The target was a bacterial acyl-coenzyme A thioesterase, THEM4. Its binding site combined a positively charged patch with a group of aromatic side chains, and the starting design was a minibinder of 64 residues.

Target sequence: MRKINNFYESLPGYFCFGCSHNNPHGLQMTFFLDGEEIHSTWEPQPRFQGYNNVLHGGIQATLMDETASWLVQVVLQTAGVTSRLEIKYKKPVPTHRGPITLRARLTEKKRNLAFIHVDLFGPDTRLCSEAEVIFYTFTREYSHQQLGFPENPDFFVEE

Starting binder sequence: NSVILDPIEFDELLDSLEENGNDVEIVDMESVDEDPDDGSSVLLLAIVEVDGREVRIYIRVVLN

The binder's first helix faced the charged patch, where Asp11 and Asp15 formed salt bridges with target Lys110 and Arg111, and Glu18 paired with Arg111. Binder strands and the terminal loop lay against the target's aromatic Tyr136, Phe138 and Tyr142. Throughout, residues numbered above 64 belong to the target and the rest to the binder.

All structures and binding outcomes were computed, not measured. Each variant was made from, and compared with, the best design so far, called the reference.

## Variant 1

With I8V+D15E+S31V+L44A, the binder was predicted to rank far below the reference. Ala44 nearly lost contact with target Tyr136, and Glu15 paired only with Lys110. Target Arg111 also lost its salt bridge to Glu18 and its backbone hydrogen bond with Asp11. Val8 kept isoleucine's partners and Val31 added Phe138, but the new contacts apparently could not offset losses in both patches.

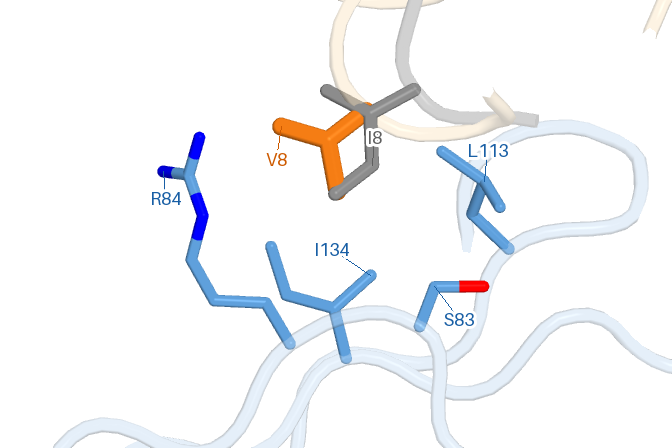
I8V is shown near target Ser83, Arg84 and Ile134, with the old side chain gray, the new one orange and target residues blue. The close-ups each come from a single predicted structure, whose polar contacts are dashed; only those that persist from model to model count as bonds in the text.

## Variant 2

For this binder, L14R+E18L+V61K+L63H was predicted to hinder binding severely. No reliable pose emerged, so any explanation rests on the old contacts. The mutations removed an acid and added a positive charge beside target Arg111, while lysine replaced a valine that had lain against Tyr136 and Phe138. Repulsion and charge burial were both plausible costs.

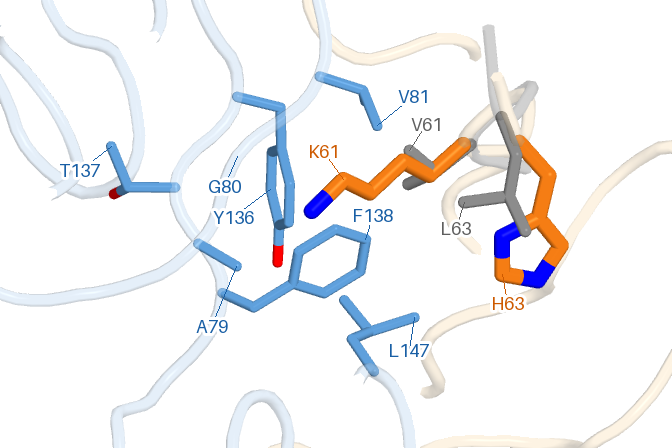
V61K and L63H are overlaid on the reference pose near target Val81, Tyr136 and Phe138.

## Variant 3

In silico, the affinity of D11A+L14F+E18S declined relative to the reference. Ala11 gave up the salt bridges to target Lys110 and Arg111 along with the backbone hydrogen bond, and Ser18 made no lasting contact. Phe14 still rested on Arg111 as leucine had, which points to the lost polar interactions as the likelier cause.

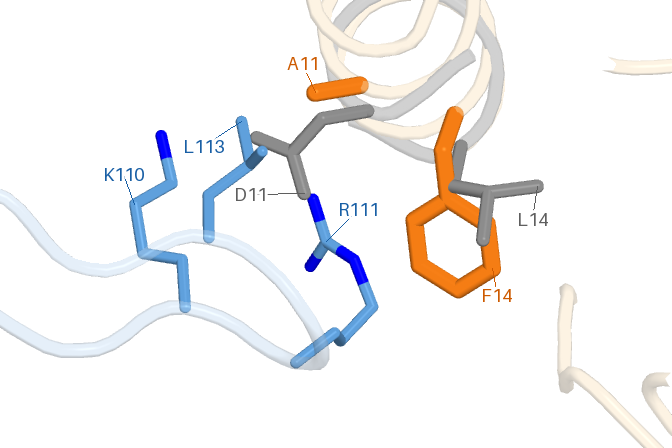
D11A and L14F are shown with target Lys110, Arg111 and Leu113.

## Variant 4

For the binder carrying D11N+E18R+V61M+L63Y, modelled association was strongly disfavored relative to the reference. Its placement was uncertain. Two acids that had paired with target Arg111 were gone, one replaced by a potentially repulsive arginine, and larger side chains occupied both positions that had touched Phe138. Their separate effects could not be resolved.

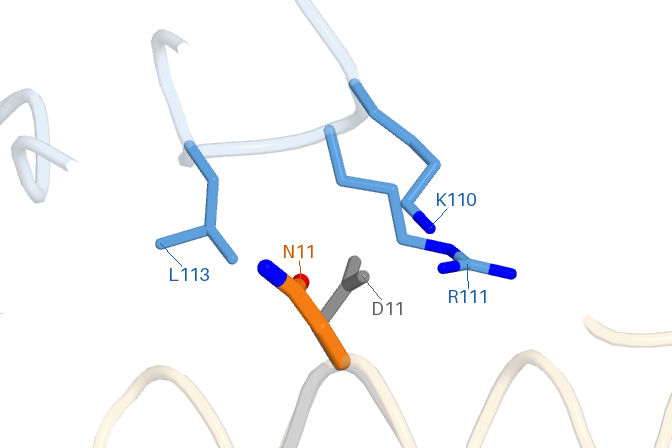
D11N is overlaid on the reference pose beside target Lys110, Arg111 and Leu113.

## Variant 5

The predicted outcome for I8R+L14A+D15N+L63A was a large loss against the reference, with no dependable pose. Ile8 had touched target Arg84, so arginine there may have brought like charges together. Asn15 removed a charge used in salt bridges, and the alanines shortened side chains that had covered Arg111 and Phe138.

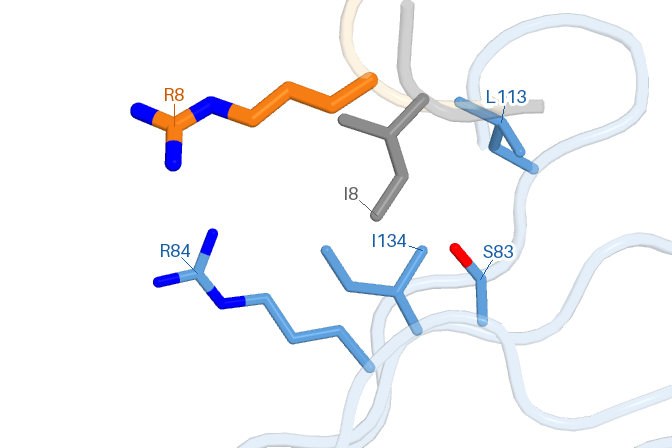
I8R is shown with target Ser83, Arg84 and Ile134.

## Variant 6

The computed effect of P7D+D11Q+D15E+N64K on binding was highly detrimental. The new contacts could not be established. Pro7 had rested on the ring of target Tyr136, probably a poor setting for aspartate, and the mutations also altered both acids that had paired with Lys110.

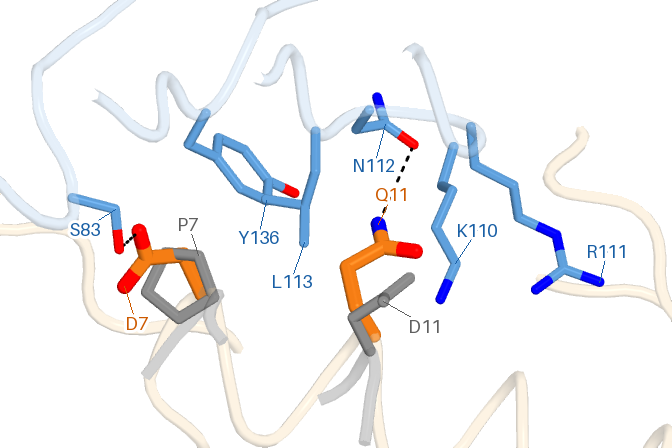
D11Q and P7D are shown near target Lys110, Arg111 and Tyr136.

## Variant 7

With I8F+L14K+E18D, the binder was expected to rank far below the reference, and it could not be placed reliably. Phenylalanine may have been too bulky where Ile8 had met target Ser83, Arg84 and Ile134. Near Arg111, Lys14 introduced a like charge and Asp18 shortened the reach of an acid.

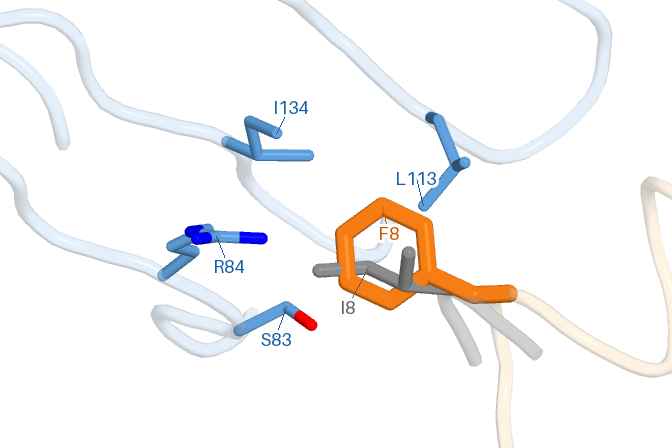
I8F is shown beside target Ser83, Arg84 and Ile134.

## Variant 8

P7L+L63F+N64H greatly hindered predicted binding. The original residues had contacted target Tyr136, Phe138 and the backbone of Thr82, respectively. With all three changed and no trustworthy pose to inspect, the contacts did not reveal which mutation was responsible.

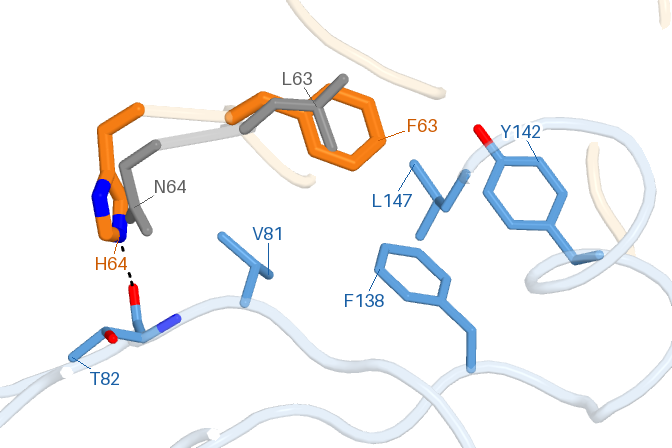
L63F and N64H are shown near target Val81, Thr82, Phe138 and Leu147.

## Variant 9

The computed affinity of F10I+E18D+L44R+V62P fell below that of the reference. Asp18 no longer paired with target Arg111, and Arg44 lay against Tyr142 in place of Tyr136. Asp11 also lost its backbone hydrogen bond. Positions 10 and 62 had only grazed the target, although proline may have disturbed the binder's third strand.

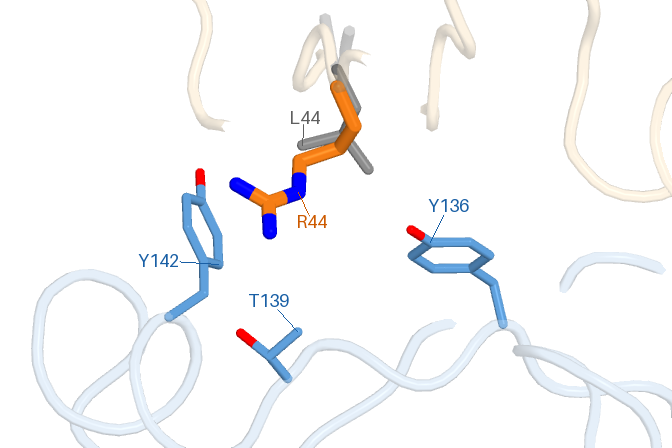
L44R is shown with target Tyr136, Thr139 and Tyr142.

## Variant 10

For the binder carrying I8V+D15S+L44W+L63A, predicted association was disfavored relative to the reference. Ser15 replaced salt bridges with a hydrogen bond to target Lys110, Val8 lost Ser83, and Ala63 lost Phe138. Trp44 reached Phe138 and Tyr142 but left Tyr136, and the backbone hydrogen bond at Asp11 disappeared. A new salt bridge from binder Asp6 to Arg84 was apparently insufficient compensation.

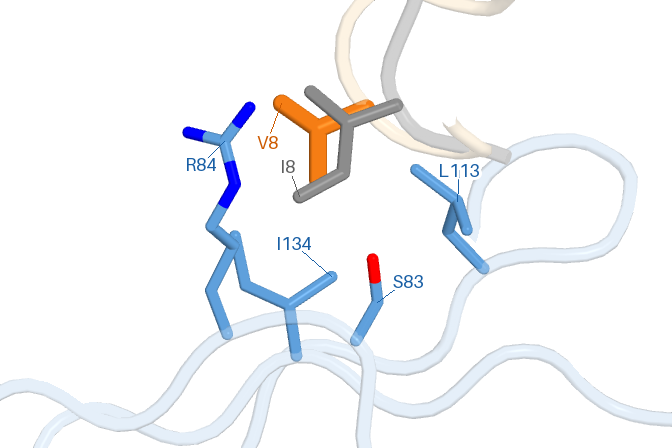
I8V is shown with target Ser83, Arg84, Leu113 and Ile134.

## Variant 11

The predicted outcome for D11N+L44F+L63F was a gain over the reference. Phe44 kept target Tyr136 and added Phe138 and Tyr142, while Phe63 kept Phe138 and added Val81 and Leu147. Asn11 surrendered its salt bridges but retained the backbone hydrogen bond to Arg111 and made a further hydrogen bond to that residue.

The two rings probably covered the hydrophobic surface more fully than leucines could. No mutation was tested alone, however, and D11N and L63F had each appeared in a much poorer combination. All three were carried forward in the new reference.

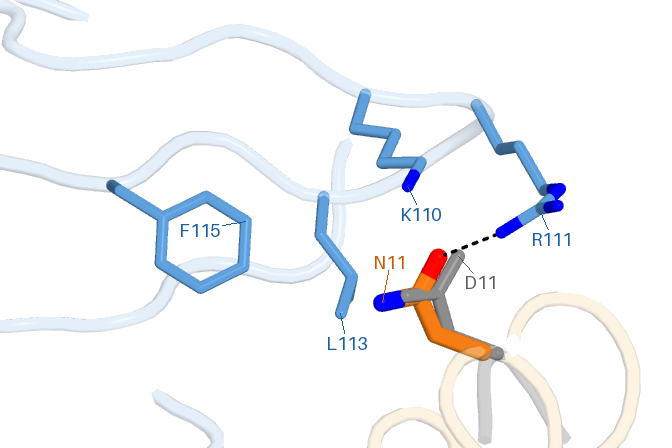
D11N is shown with target Lys110, Arg111, Leu113 and Phe115.

## Variant 12

The modelled effect of D15Q+I26H+F44Y was strongly detrimental. Tyr44 touched only target Tyr136, suggesting that the added hydroxyl was hard to accommodate. Gln15 exchanged salt bridges for a hydrogen bond to Lys110, and Asn11 lost its hydrogen bonds to Arg111, although His26 stayed against that arginine. Either patch could have accounted for the decline.

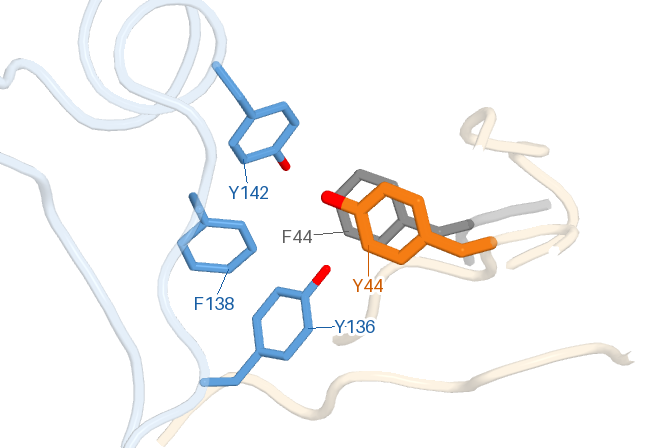
F44Y is shown among target Tyr136, Phe138 and Tyr142.

## Variant 13

With N11Y+I26W+S31L, the binder ranked far below the reference in predicted binding. Tyr11 lay against target Arg111 and Leu113 without asparagine's hydrogen bonds, and neither Trp26 nor Leu31 held a steady contact. Binder Leu14, Asp15 and Glu18 all lost Arg111 as well, as though the larger rings had disrupted the arrangement around it.

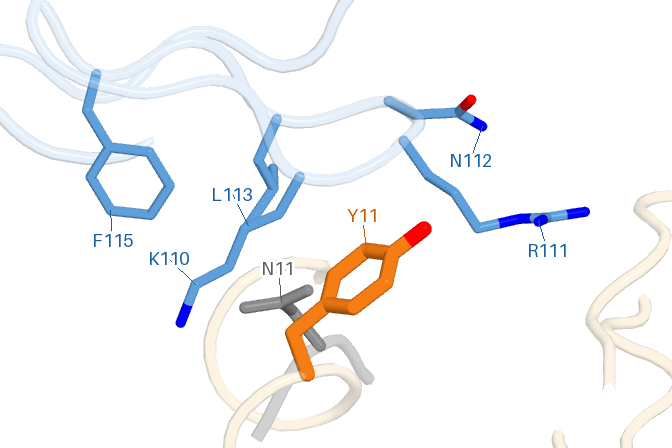
N11Y is shown near target Lys110, Arg111, Asn112 and Leu113.

## Variant 14

D15I+I26Y+S31N+F63Y was computed to hinder binding greatly, and the bound arrangement was uncertain. Ile15 could not form the former salt bridges with target Lys110 and Arg111. Tyr26 added bulk at a position beside Arg111, and Tyr63 brought a hydroxyl to one whose partners had been nonpolar. Any of these may have contributed.

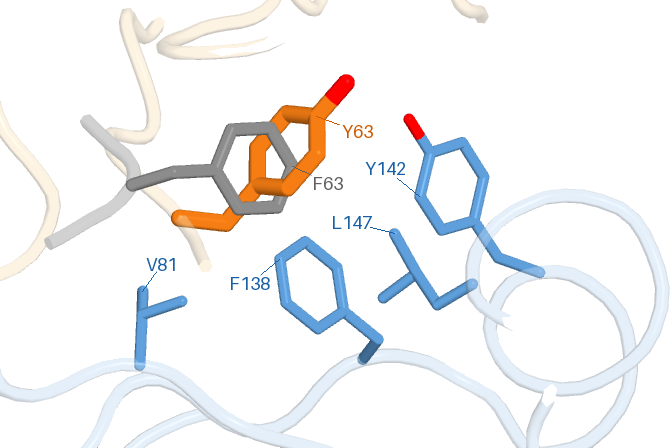
F63Y is overlaid on the reference pose near target Val81, Phe138 and Leu147.

## Variant 15

In silico, the affinity of N1G+E30K+S31P+P36E improved over the reference. Pro31 settled against target Tyr142, which serine had only brushed, and Asn11 gained a hydrogen bond to Asn112. Proline often sits well against aromatic rings, offering one explanation. The other three positions made no steady target contact before or after, but indirect effects remained possible. This variant became the reference, with all four mutations retained.

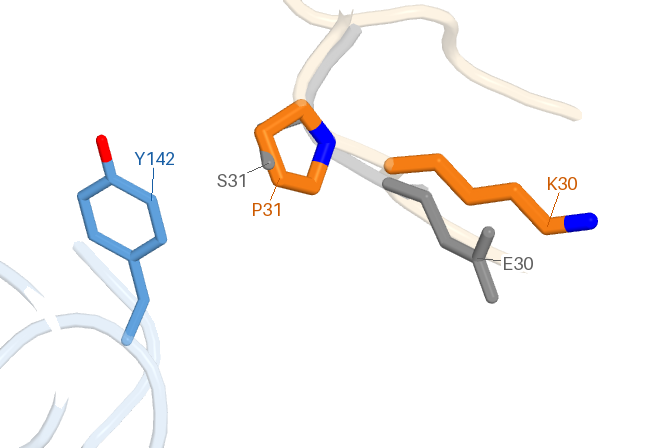
S31P and E30K are shown with target Tyr142.

## Variant 16

For the binder carrying F44W+V61A+N64L, modelled association was less favorable than for the reference. Trp44 kept its aromatic partners and added target Thr139, and the smaller Ala61 still touched Tyr136 and Phe138. Leu64, however, replaced a hydrogen bond to the Thr82 backbone with simple packing, and Asn11 lost Asn112. Wider contact apparently did not repay the lost hydrogen bonds.

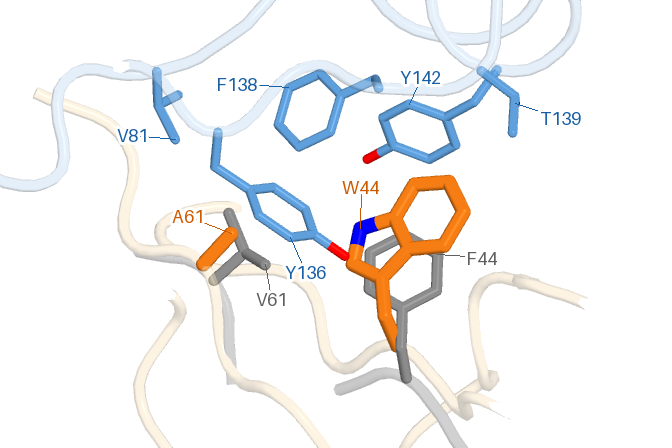
F44W and V61A are shown with target Tyr136, Phe138, Thr139 and Tyr142.

## Variant 17

Against the reference, the computed outcome for P7A+I8T+F44N+V62I was a large loss. Thr8 and Asn44 hydrogen-bonded to target Ser83 and Tyr136, respectively, in place of broad packing, and Asn11 lost its bonds to Asn112 and the Arg111 backbone. Contacts at positions 7 and 62 were unchanged. The new hydrogen bonds were probably a poor exchange for buried nonpolar surface.

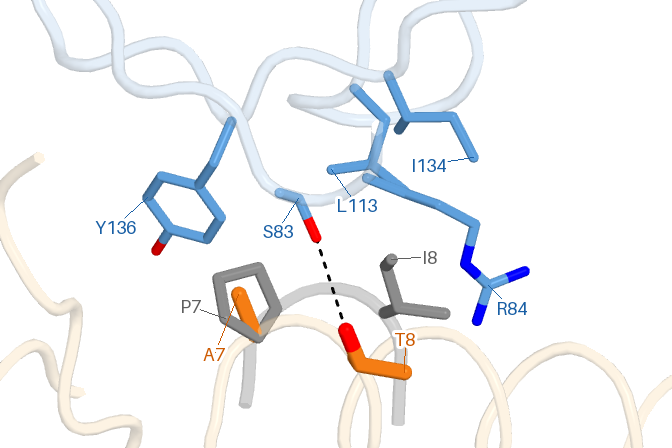
I8T and P7A are shown near target Ser83, Arg84, Ile134 and Tyr136.

## Variant 18

The predicted effect of P7A+L14E+E18Q+F63K was severely detrimental, and no convincing pose was found. Lys63 put a charge where phenylalanine had met target Val81, Phe138 and Leu147, a likely penalty. Beside Arg111, Glu14 supplied an acid, but at the expense of a nonpolar side chain, while Gln18 removed an established salt-bridge partner.

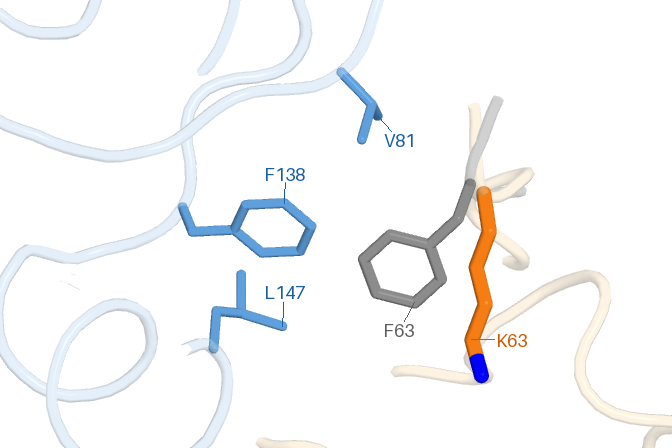
F63K is overlaid on the reference pose beside target Val81, Phe138 and Leu147.

## The resulting design

The best design was variant 15, which carried N1G+D11N+E30K+S31P+P36E+L44F+L63F relative to the starting binder and ranked far above it in predicted binding.

Final binder sequence: GSVILDPIEFNELLDSLEENGNDVEIVDMKPVDEDEDDGSSVLFLAIVEVDGREVRIYIRVVFN

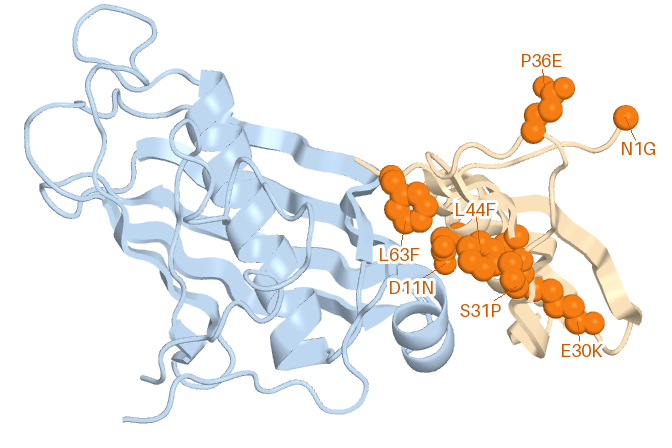
The final complex is shown with the target pale blue, the binder pale orange and side chains that differ from the start as orange spheres.

At the target's aromatic surface, the predictions favored broad nonpolar coverage. Binder Phe44 spanned Tyr136, Phe138 and Tyr142, and Phe63 met Val81, Phe138 and Leu147, supported by the compact Pro7, Pro31 and Val61. Ile8 supplied aliphatic packing against Ser83, Arg84 and Ile134, and Asn64 supplied a hydrogen bond to the Thr82 backbone.

At the charged patch, they favored surrounding target Arg111 with a small hydrogen-bonding residue at binder position 11, acids at 15 and 18, and aliphatic side chains at 14 and 26. Length appeared to matter as well as charge, since variants with Glu15 or Asp18 that could be placed lacked those residues' salt bridges to Arg111.

Because mutations always came in groups, the preferences at single positions remain inferences. Within that limit, the predictions favored avoiding positive charges near target Arg84 and Arg111, bulky rings at binder positions 8, 11 and 26, loss of the acids at 15 and 18, and small, polar or charged replacements for the phenylalanines at 44 and 63.